# An antibody Fv against a DUF1488 domain protein

The target, a DUF1488 domain-containing protein from Gammaproteobacteria: MEFEDAASWDDKFSGVKFAAKAAGKRYIFAVSRSALIDFFQTADTKEQAFLNFEENRSRFERLATRRVVEEKLPHDDGPIVITYLICIEYQL

The starting Fv: VH: EVQLVQSGAEVKKPGESLKISCKGSGYTSTILLIGWVRQMPGKGLEWMGIIDLDESDTKYSPSFQGQVTISADKSITTAYLQWSSLKASDTAMYYCARLDGGPPRITVKLWGQGTLVTVSS VL: DIVMTQTPLSSPVTLGQPASISCRSSQSLLNGTGYYTLSWLQQRPGQPPRLLIYEASNRASGVPDRFSGSGAGTDFTLKISRVEAEDVGVYYCMQLSLGHSTFGGGTKVEIK

In silico complex, binder last:
Amino acid sequence: MEFEDAASWDDKFSGVKFAAKAAGKRYIFAVSRSALIDFFQTADTKEQAFLNFEENRSRFERLATRRVVEEKLPHDDGPIVITYLICIEYQL
Amino acid sequence: EVQLVQSGAEVKKPGESLKISCKGSGYTSTILLIGWVRQMPGKGLEWMGIIDLDESDTKYSPSFQGQVTISADKSITTAYLQWSSLKASDTAMYYCARLDGGPPRITVKLWGQGTLVTVSS
Amino acid sequence: DIVMTQTPLSSPVTLGQPASISCRSSQSLLNGTGYYTLSWLQQRPGQPPRLLIYEASNRASGVPDRFSGSGAGTDFTLKISRVEAEDVGVYYCMQLSLGHSTFGGGTKVEIK
């Protein structure tokens, strides 16, 4: 998968959204605030959660790729959510 | 002190619905993961699935996907296991367990006392 | 799913003698962070399961030192150095992968 450089906080979702392309299709991913705070055990703030994502971006990108491939997830059924359980299951 | 207290024993007929509970008490971390385990009479332990109470995120064992519903109410630190239509083969002891720790060290240290469900005509 | 195979099914033991229980997994239990996801549980008659050993070899808090776990890869062993009357029950190995966790079939330890 080829990941786009941009990532942003989504207030409605309360987490970080990022995107990638593969085979002409665009995939949107969303990492929950709880996943970012609880997995790295940092202060529960939007700013710290976003920093946790940015400092560990390559790990989230590898996890996102594995999820799409292993679970055969569609590109067009809304954001692919990465929760705390998903982080543990895929050994982030 | 942290405990898991499960709802009382149930005697039901086939086709009836049922929702049993697992309530945590005492102080906990910000993460609360509850798993459910079935033990049929005279048989071993079977993993059913897990819920994260904070996110209401669930993961089912393949054998139980679509057979039961795992849910939670975070405000009372309670997880639920639910059947829409019980079968005689659902007769079993059901345990809940709390997963402790964070990555990479997850353990299943805390167990509820069990809920006996009997389904008979 | 990972198949967990326990042997023996039953282990009658003379009081004060050792017991050894084997667990074999269908694939390596080493996770990507370098830890084994293998636990040992004890279930005394009429009681819920109790954690004895986590991460293959770590005793849980309050577990007597006569219990020890060992092994790597796909082969794991629980040993009881001197079986006591309170050790009667069924012992399970378990691999913990959240939604895909699985148990061994159990080993009954009893006093002969």
């Amino acid at each position: 998968m080829e990941f786009e450089d941009a990532a942003s906080w989504d207030d409605k979702f309360s987490g970080v959204k990022f995107a990638a392309k593969a085979a002409g299709k665009r995939y949107i991913f969303a990492v929950s605030r709880s996943a970012l705070i609880d997995f790295f055990q940092t202060a529960d703030t939007k700013e710290q959660a976003f920093l946790n994502f940015e400092e560990n971006r390559s790990r989230f990108e590898r996890l996102a790729t594995r999820r799409v491939v292993e679970e055969k997830l569609p590109h067009d059924d809304g954001p692919i959510v990465i929760t705390y359980l998903i982080c543990i299951e895929y050994q982030l | 002190e942290v405990q898991l207290v499960q709802s009382g024993a149930e005697v039901k007929k086939p086709g009836e619905s049922l929702k049993i509970s697992c309530k945590g008490s005492g102080y906990t971390s910000t993460i609360l993961l509850i798993g459910w385990v079935r033990q049929m009479p005279g048989k071993g332990l079977e993993w059913m699935g897990i819920i994260d109470l904070d996110e209401s995120d669930t993961k089912y064992s393949p054998s139980f996907q679509g057979q039961v519903t795992i849910s939670a109410d975070k405000s009372i630190t309670t997880a639920y296991l639910q059947w829409s239509s019980l079968k005689a083969s659902d007769t079993a002891m059901y345990y809940c367990a709390r997963l402790d720790g964070g990555p990479p060290r997850i353990t299943v240290k805390l167990w509820g006392q069990g809920t006996l469900v009997t389904v008979s005509s | 799913d990972i198949v967990m195979t326990q042997t023996p099914l039953s282990s009658p033991v003379t009081l004060g003698q050792p017991a050894s229980i084997s667990c074999r997994s269908s694939q390596s239990l080493l996770n990507g962070t370098g830890y084994y996801t293998l636990s040992w549980l004890q279930q005394r008659p009429g009681q819920p399961p109790r954690l004895l050993i986590y991460e293959a070899s770590n005793r849980a808090s309050g577990v007597p030192d006569r219990f020890s776990g060992s092994g790597a890869g796909t082969d794991f062993t629980l040993k009881i150095s001197r079986v006591e009357a309170e050790d009667v029950g069924v012992y399970y190995c378990m691999q913990l992968s959240l939604g895909h966790s699985t148990f061994g079939g159990g080993t009954k330890v009893e006093i002969k």

The site is largely helical. Phe39, Tyr84, Leu85 and Ile88 offer nonpolar surface, Ser32, Ser34, Thr83 and Gln91 offer hydrogen bonds, and Asp38 and Glu89 carry negative charge.

Binder residues take the prefix H: (heavy) or L: (light), and target residues take none. Numbering runs sequentially along each chain. The parent is the best design so far. All structures and binding outcomes here are computer predictions, not measurements.

## The heavy-chain loops around Thr83, Tyr84 and Leu85

Problem 1. Relative to the parent, would H: leucine 33 to glycine with H: glycine 101 to lysine be expected to raise or lower binding?

Solution. Lower it, most likely. H:Lys101 gains a salt bridge to Asp38, but glycine gives up the contacts of H:Leu33 with Tyr84 and Leu85, and the binder shifts. The lost nonpolar packing may outweigh the new charge pair.

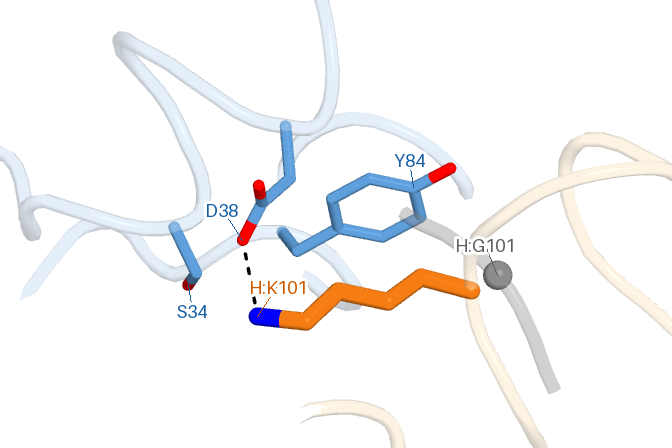
H: glycine 101 to lysine near Asp38 and Tyr84, with the old binder laid onto the new pose, the old side chain gray, the new orange and target residues blue. Throughout, dashed lines are the polar contacts of just the one model drawn; only those that persist from model to model count as bonds in the text.

Problem 2. What is the binding consequence of H: aspartate 57 to alanine with L: asparagine 31 to histidine?

Solution. Reduced predicted binding. H:Asp57 hydrogen-bonds to Thr83 and rests against Leu85, while L:Asn31 only grazes Gln91. Alanine's side chain cannot make that bond, but the variant cannot be placed reliably, so the cause is uncertain.

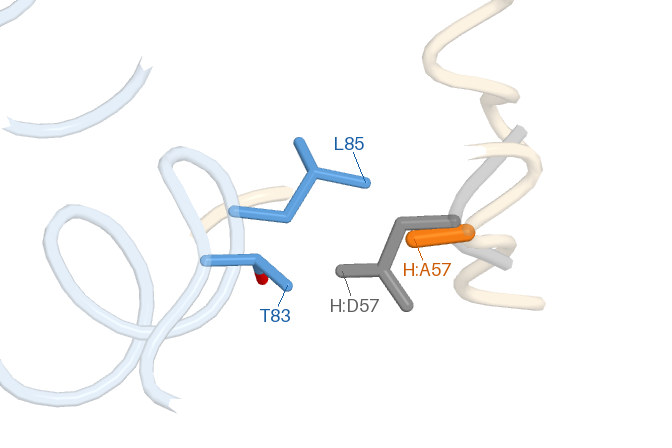
H: aspartate 57 to alanine, beside Thr83 and Leu85.

Problem 3. Does H: aspartate 57 to glutamate with H: proline 104 to alanine improve or worsen binding?

Solution. It worsens predicted binding greatly, leaving no dependable pose. Glutamate keeps the charge but may be too long for the bond to Thr83. H:Pro104 has no stable contact here, though it may stiffen its loop.

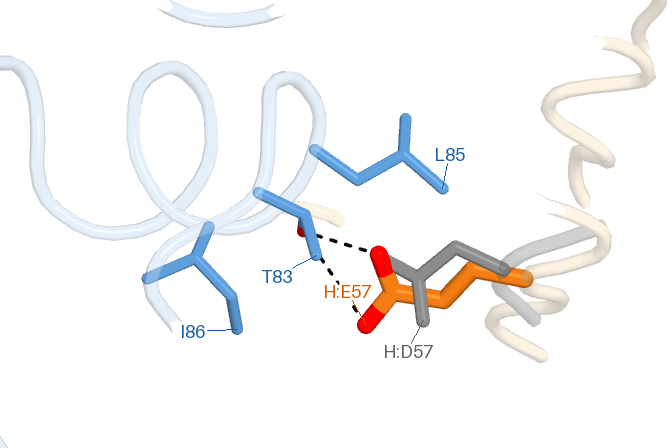
H: aspartate 57 to glutamate, beside Thr83, Leu85 and Ile86.

Problem 4. Is binding worse or better with H: leucine 33 to phenylalanine and L: asparagine 31 to phenylalanine?

Solution. Far worse, as modelled. A rigid ring may not fit where H:Leu33 meets Tyr84 and Leu85. The new arrangement is unresolved, however, and the ring introduced near Gln91 could also be responsible.

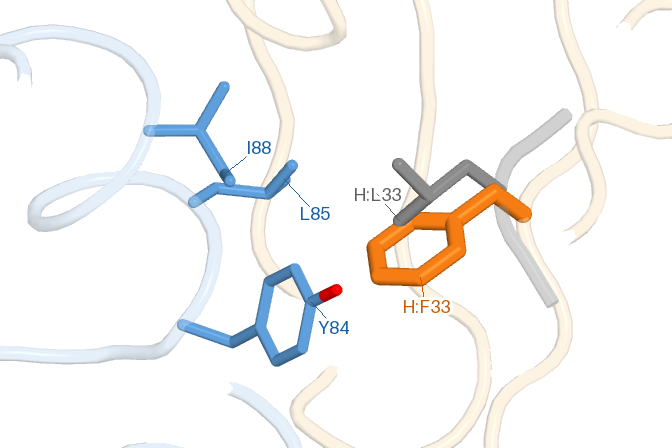
H: leucine 33 to phenylalanine, beside Tyr84, Leu85 and Ile88.

Problem 5. Does H: glutamate 55 to phenylalanine with L: asparagine 31 to tyrosine make the Fv bind better?

Solution. No, it is predicted to bind worse. H:Glu55 hydrogen-bonds to Ser32 and the Tyr84 backbone, which a phenyl ring cannot do. That is a plausible cost, although the variant's own contacts are uncertain.

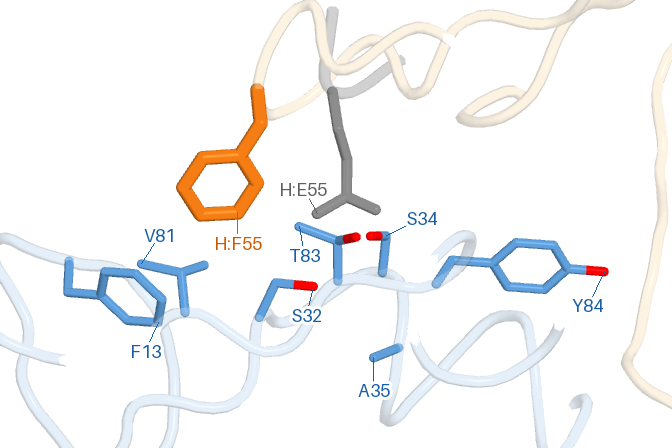
H: glutamate 55 to phenylalanine, near Ser32, Ser34, Thr83 and Tyr84.

Problem 6. Would H: aspartate 57 to histidine with H: proline 103 to tryptophan raise or lower binding?

Solution. It is expected to lower it. Bulky rings replace compact residues at Thr83 and where H:Pro103 lies against Phe39 and Ile88. Crowding is possible, but there is no trustworthy pose to confirm it.

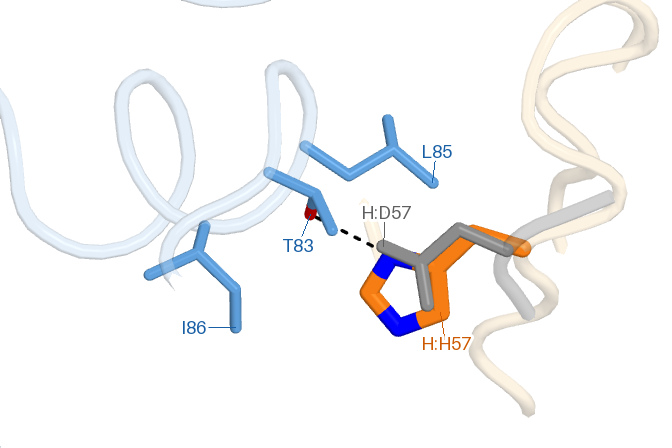
H: aspartate 57 to histidine, beside Thr83, Leu85 and Ile86.

Problem 7. What happens to binding with H: glutamate 55 to valine and H: aspartate 57 to tyrosine?

Solution. Predicted binding falls, and the binder's placement becomes unclear. The acids that hydrogen-bond to Ser32, Thr83 and the Tyr84 backbone are both gone, which probably loosens CDR-H2.

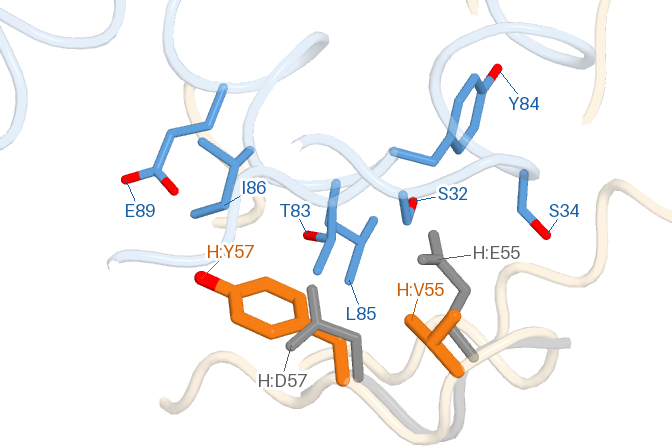
H: glutamate 55 to valine and H: aspartate 57 to tyrosine, laid onto the parent's pose near Ser32, Thr83 and Leu85.

## The Asp38 side and the Gln91 edge

Problem 8. Does H: leucine 32 to lysine with H: glycine 101 to threonine improve or worsen binding?

Solution. It improves predicted binding, and this variant becomes the parent. H:Leu32 has no lasting contact, whereas H:Lys32 forms a salt bridge with Asp38, hydrogen-bonds to Ser34 and lies against Tyr84. Lysine's hydrocarbon stem and charged tip suit an aromatic ring beside an acid. H:Thr101 adds a hydrogen bond to Tyr84. Together these apparently outweigh the packing lost by H:Ile31 at Tyr84 and H:Lys59 at Glu89.

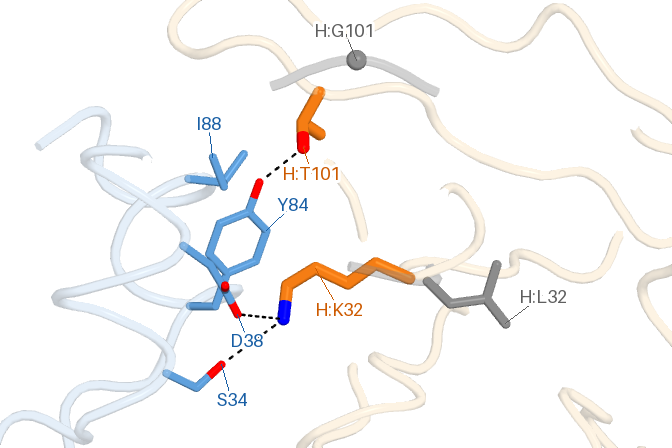
H: leucine 32 to lysine and H: glycine 101 to threonine, near Ser34, Asp38 and Tyr84.

Problem 9. Is binding worse or better with H: aspartate 57 to glutamine and L: asparagine 31 to serine?

Solution. Worse, by prediction. Glutamine keeps the Thr83 bond and the Leu85 contact. In this parent L:Asn31 sits against Gln91, which the shorter serine scarcely reaches. Either that loss or the missing charge at H:57 could matter.

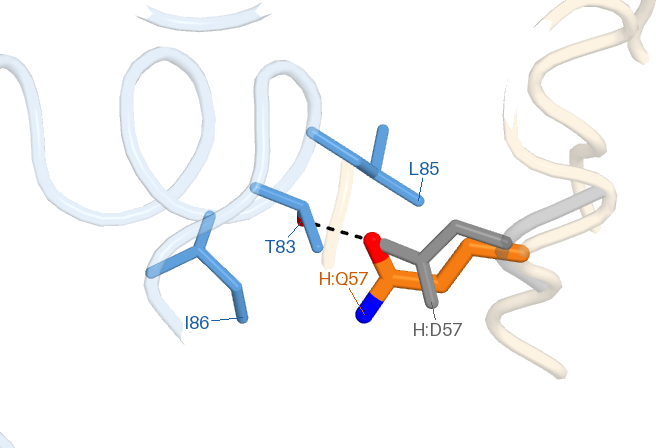
H: aspartate 57 to glutamine, beside Thr83, Leu85 and Ile86.

Problem 10. Does H: aspartate 54 to leucine with H: threonine 58 to valine make the Fv bind better?

Solution. No, predicted binding drops sharply. Removing the acid near Asp38 should ease repulsion. H:Leu54 only brushes Ser34 and Asp38, and H:58 stays at the fringe of Leu85. The contacts do not explain so large a loss.

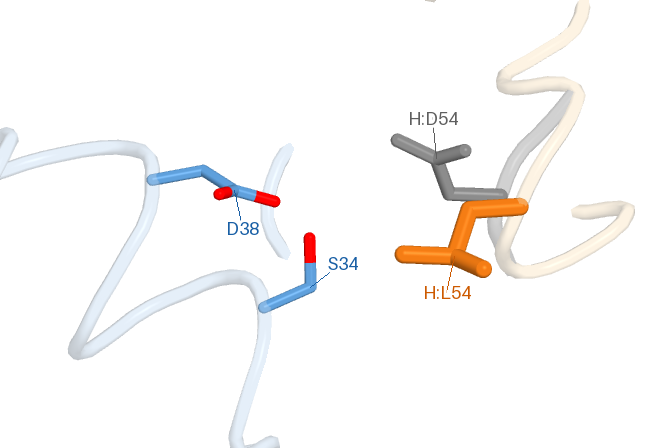
H: aspartate 54 to leucine, near Ser34 and Asp38.

Problem 11. Would L: asparagine 31 to aspartate with L: leucine 98 to methionine be expected to raise or lower binding?

Solution. Lower it, most likely. L:Leu98 nestles against Leu85, Ile88 and Glu89, whereas methionine makes only glancing contacts. L:Asp31 hardly meets Gln91, and H:Pro103 loses Ile88. Looser packing is the likely cost.

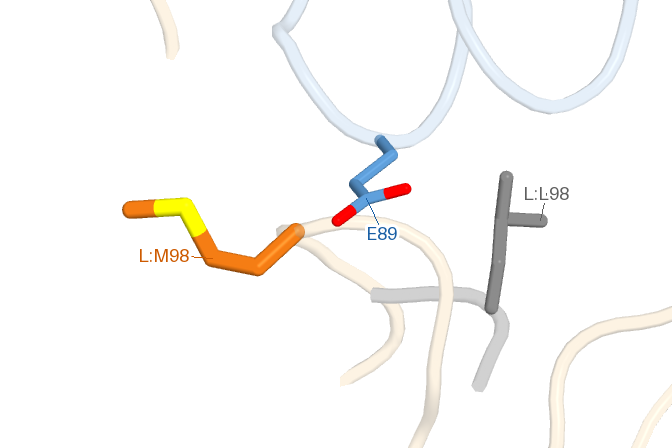
L: leucine 98 to methionine near Glu89, with the old binder laid onto the new pose.

Problem 12. What is the binding consequence of H: lysine 32 to leucine with H: aspartate 57 to lysine?

Solution. Greatly reduced predicted binding, with no reliable placement. Leucine cannot keep the salt bridge to Asp38, and a long cation replaces the short acid at Thr83. Both may contribute.

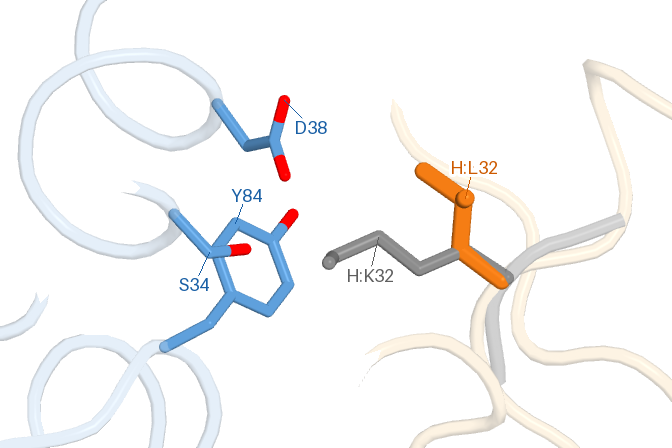
H: lysine 32 to leucine, laid onto the parent's pose near Ser34, Asp38 and Tyr84.

Problem 13. Does H: glycine 102 to alanine with L: glycine 32 to asparagine improve or worsen binding?

Solution. It improves computed binding, and both mutations carry forward. L:Asn32 keeps glycine's backbone hydrogen bond to Gln91 and adds packing against that residue. H:102 has no stable contact before or after, though alanine could help by restraining the loop.

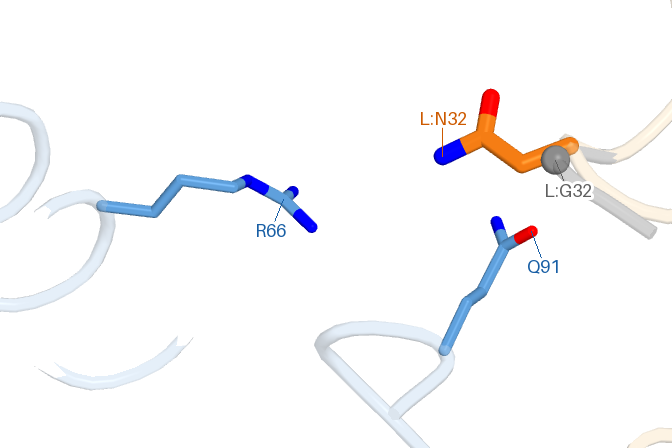
L: glycine 32 to asparagine, near Arg66 and Gln91.

Problem 14. Is binding worse or better with H: lysine 32 to leucine and L: alanine 56 to leucine?

Solution. Worse, as modelled. The lysine's contacts with Ser34, Asp38 and Tyr84 vanish, and H:Ile50 loses Leu85. New contacts from H:Ile31 and H:Asp54 apparently fail to compensate. Since L:56 engages the target in neither design, losing lysine is the likelier cause.

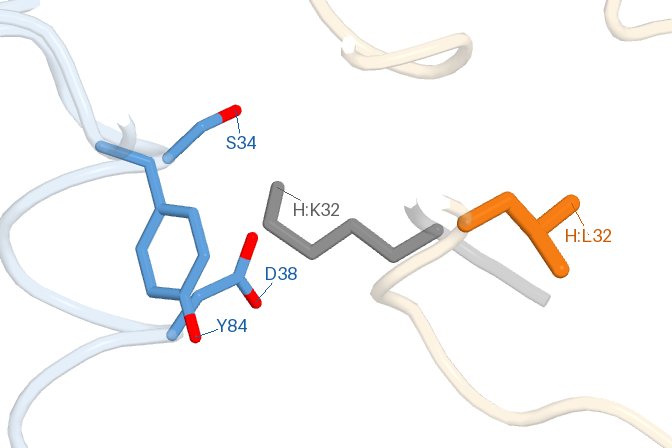
H: lysine 32 to leucine, near Ser34, Asp38 and Tyr84.

## The Leu85 patch and CDR-H3

Problem 15. Does H: isoleucine 50 to tyrosine with L: leucine 98 to tyrosine make the Fv bind better?

Solution. No, it is predicted to bind far worse. H:Tyr50 still meets Leu85, but L:Tyr98 trades Leu85 and Ile88 for Gln91. This nonpolar patch seems to suit branched aliphatic side chains better than large rings.

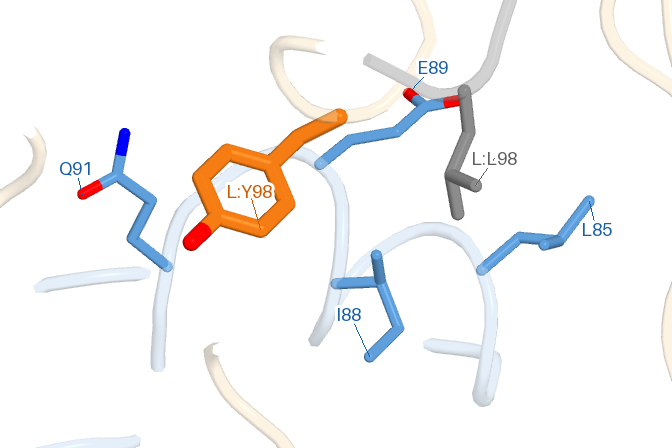
L: leucine 98 to tyrosine, near Leu85, Ile88, Glu89 and Gln91.

Problem 16. Would H: glutamate 55 to isoleucine with H: proline 103 to glycine raise or lower binding?

Solution. It is expected to lower it. Isoleucine touches Thr83 but loses glutamate's hydrogen bonds. H:Gly103 exchanges proline's packing for backbone bonds to Asp38 and Tyr84, and nearby loop residues settle onto Tyr84 and Phe39. Meanwhile, H:Lys32 loses its Ser34 bond and its packing. The losses appear to dominate.

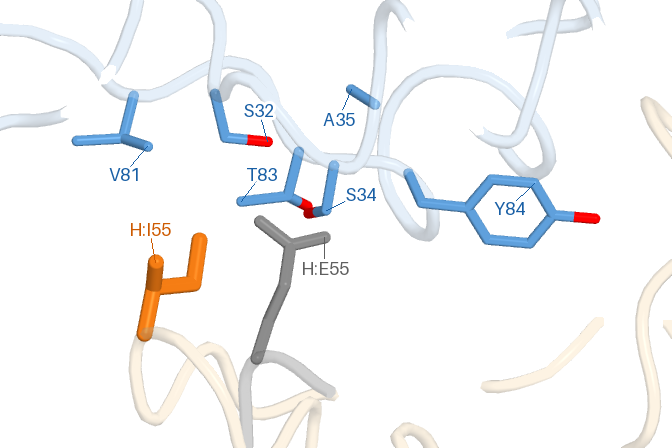
H: glutamate 55 to isoleucine, near Ser32, Ser34, Thr83 and Tyr84.

Problem 17. What happens to binding with H: lysine 59 to arginine and H: proline 103 to glycine?

Solution. Predicted binding is enhanced, giving a new parent. H:Arg59 trades lysine's salt bridge with Glu89 for packing across Leu85, Ile86 and Glu89, despite the positive Arg67 nearby. The H:Gly103 backbone bonds to Tyr84, H:Thr101 switches from bonding to packing there, and H:Pro104 takes over Phe39. L:Asn32 also bonds to the Leu92 backbone. The same glycine appears in trial 16, which suggests that replacing H:Glu55 is the cost in that trial.

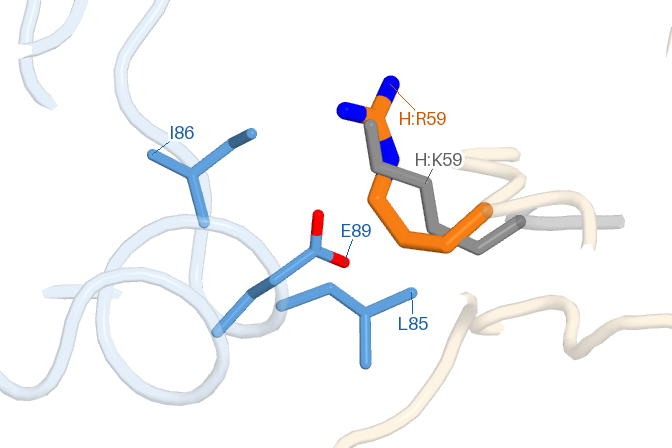
H: lysine 59 to arginine, beside Leu85, Ile86 and Glu89.

Problem 18. Does H: isoleucine 50 to phenylalanine with H: aspartate 57 to glutamate improve or worsen binding?

Solution. It worsens predicted binding. Phenylalanine keeps the Leu85 contact, but glutamate loses the Thr83 bond, suggesting that charge alone is not enough there. H:Arg59 also loses Ile86, and L:Asn32 loses hydrogen bonds to Gln91 and Leu92.

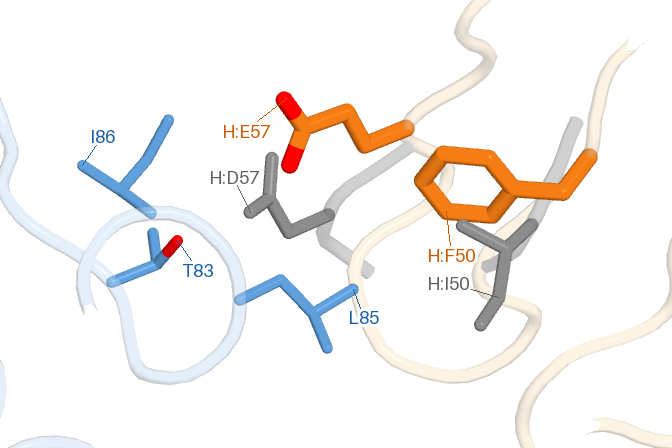
H: aspartate 57 to glutamate and H: isoleucine 50 to phenylalanine, beside Thr83, Leu85 and Ile86.

## The whole interface

The best design combines the mutations of trials 8, 13 and 17, and is predicted to bind far better than the start.

Its sequence: VH: EVQLVQSGAEVKKPGESLKISCKGSGYTSTIKLIGWVRQMPGKGLEWMGIIDLDESDTRYSPSFQGQVTISADKSITTAYLQWSSLKASDTAMYYCARLDTAGPRITVKLWGQGTLVTVSS VL: DIVMTQTPLSSPVTLGQPASISCRSSQSLLNNTGYYTLSWLQQRPGQPPRLLIYEASNRASGVPDRFSGSGAGTDFTLKISRVEAEDVGVYYCMQLSLGHSTFGGGTKVEIK

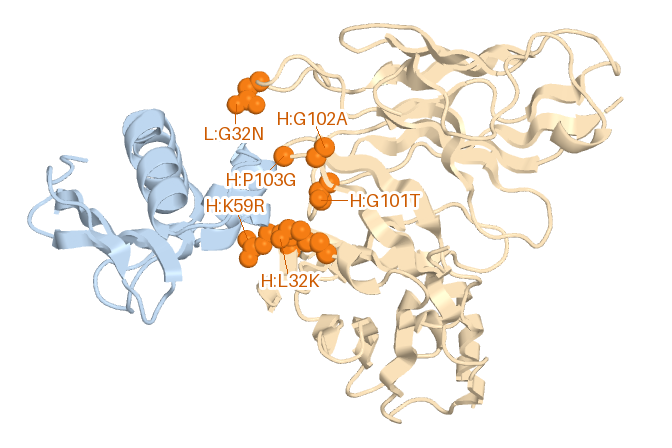
The final complex, with the target pale blue, the binder pale orange and side chains that differ from the start as orange spheres.

What does this target want? The mutations all come in pairs, so each preference is an inference. The predictions favor aliphatic side chains around Leu85, namely H:Leu33, H:Ile50 and L:Leu98, with H:Arg59 reaching across to Glu89. Around them they favor well-matched polar partners: H:Lys32 for Asp38 and Ser34, H:Glu55 for Ser32 and the Tyr84 backbone, the short H:Asp57 for Thr83, and L:Asn32 for Gln91. In CDR-H3, they favor small residues at H:101 to H:103, with the loop against Tyr84 and H:Pro104 on Phe39.

The predictions argue against aromatic rings at H:33, H:50 and L:98, removing the H:33 side chain, and nonpolar residues at H:32 or H:55. No variant that replaces H:Asp57 or L:Asn31 beats its parent. They also counsel caution about replacing H:Asp54, however awkward its charge looks beside Asp38.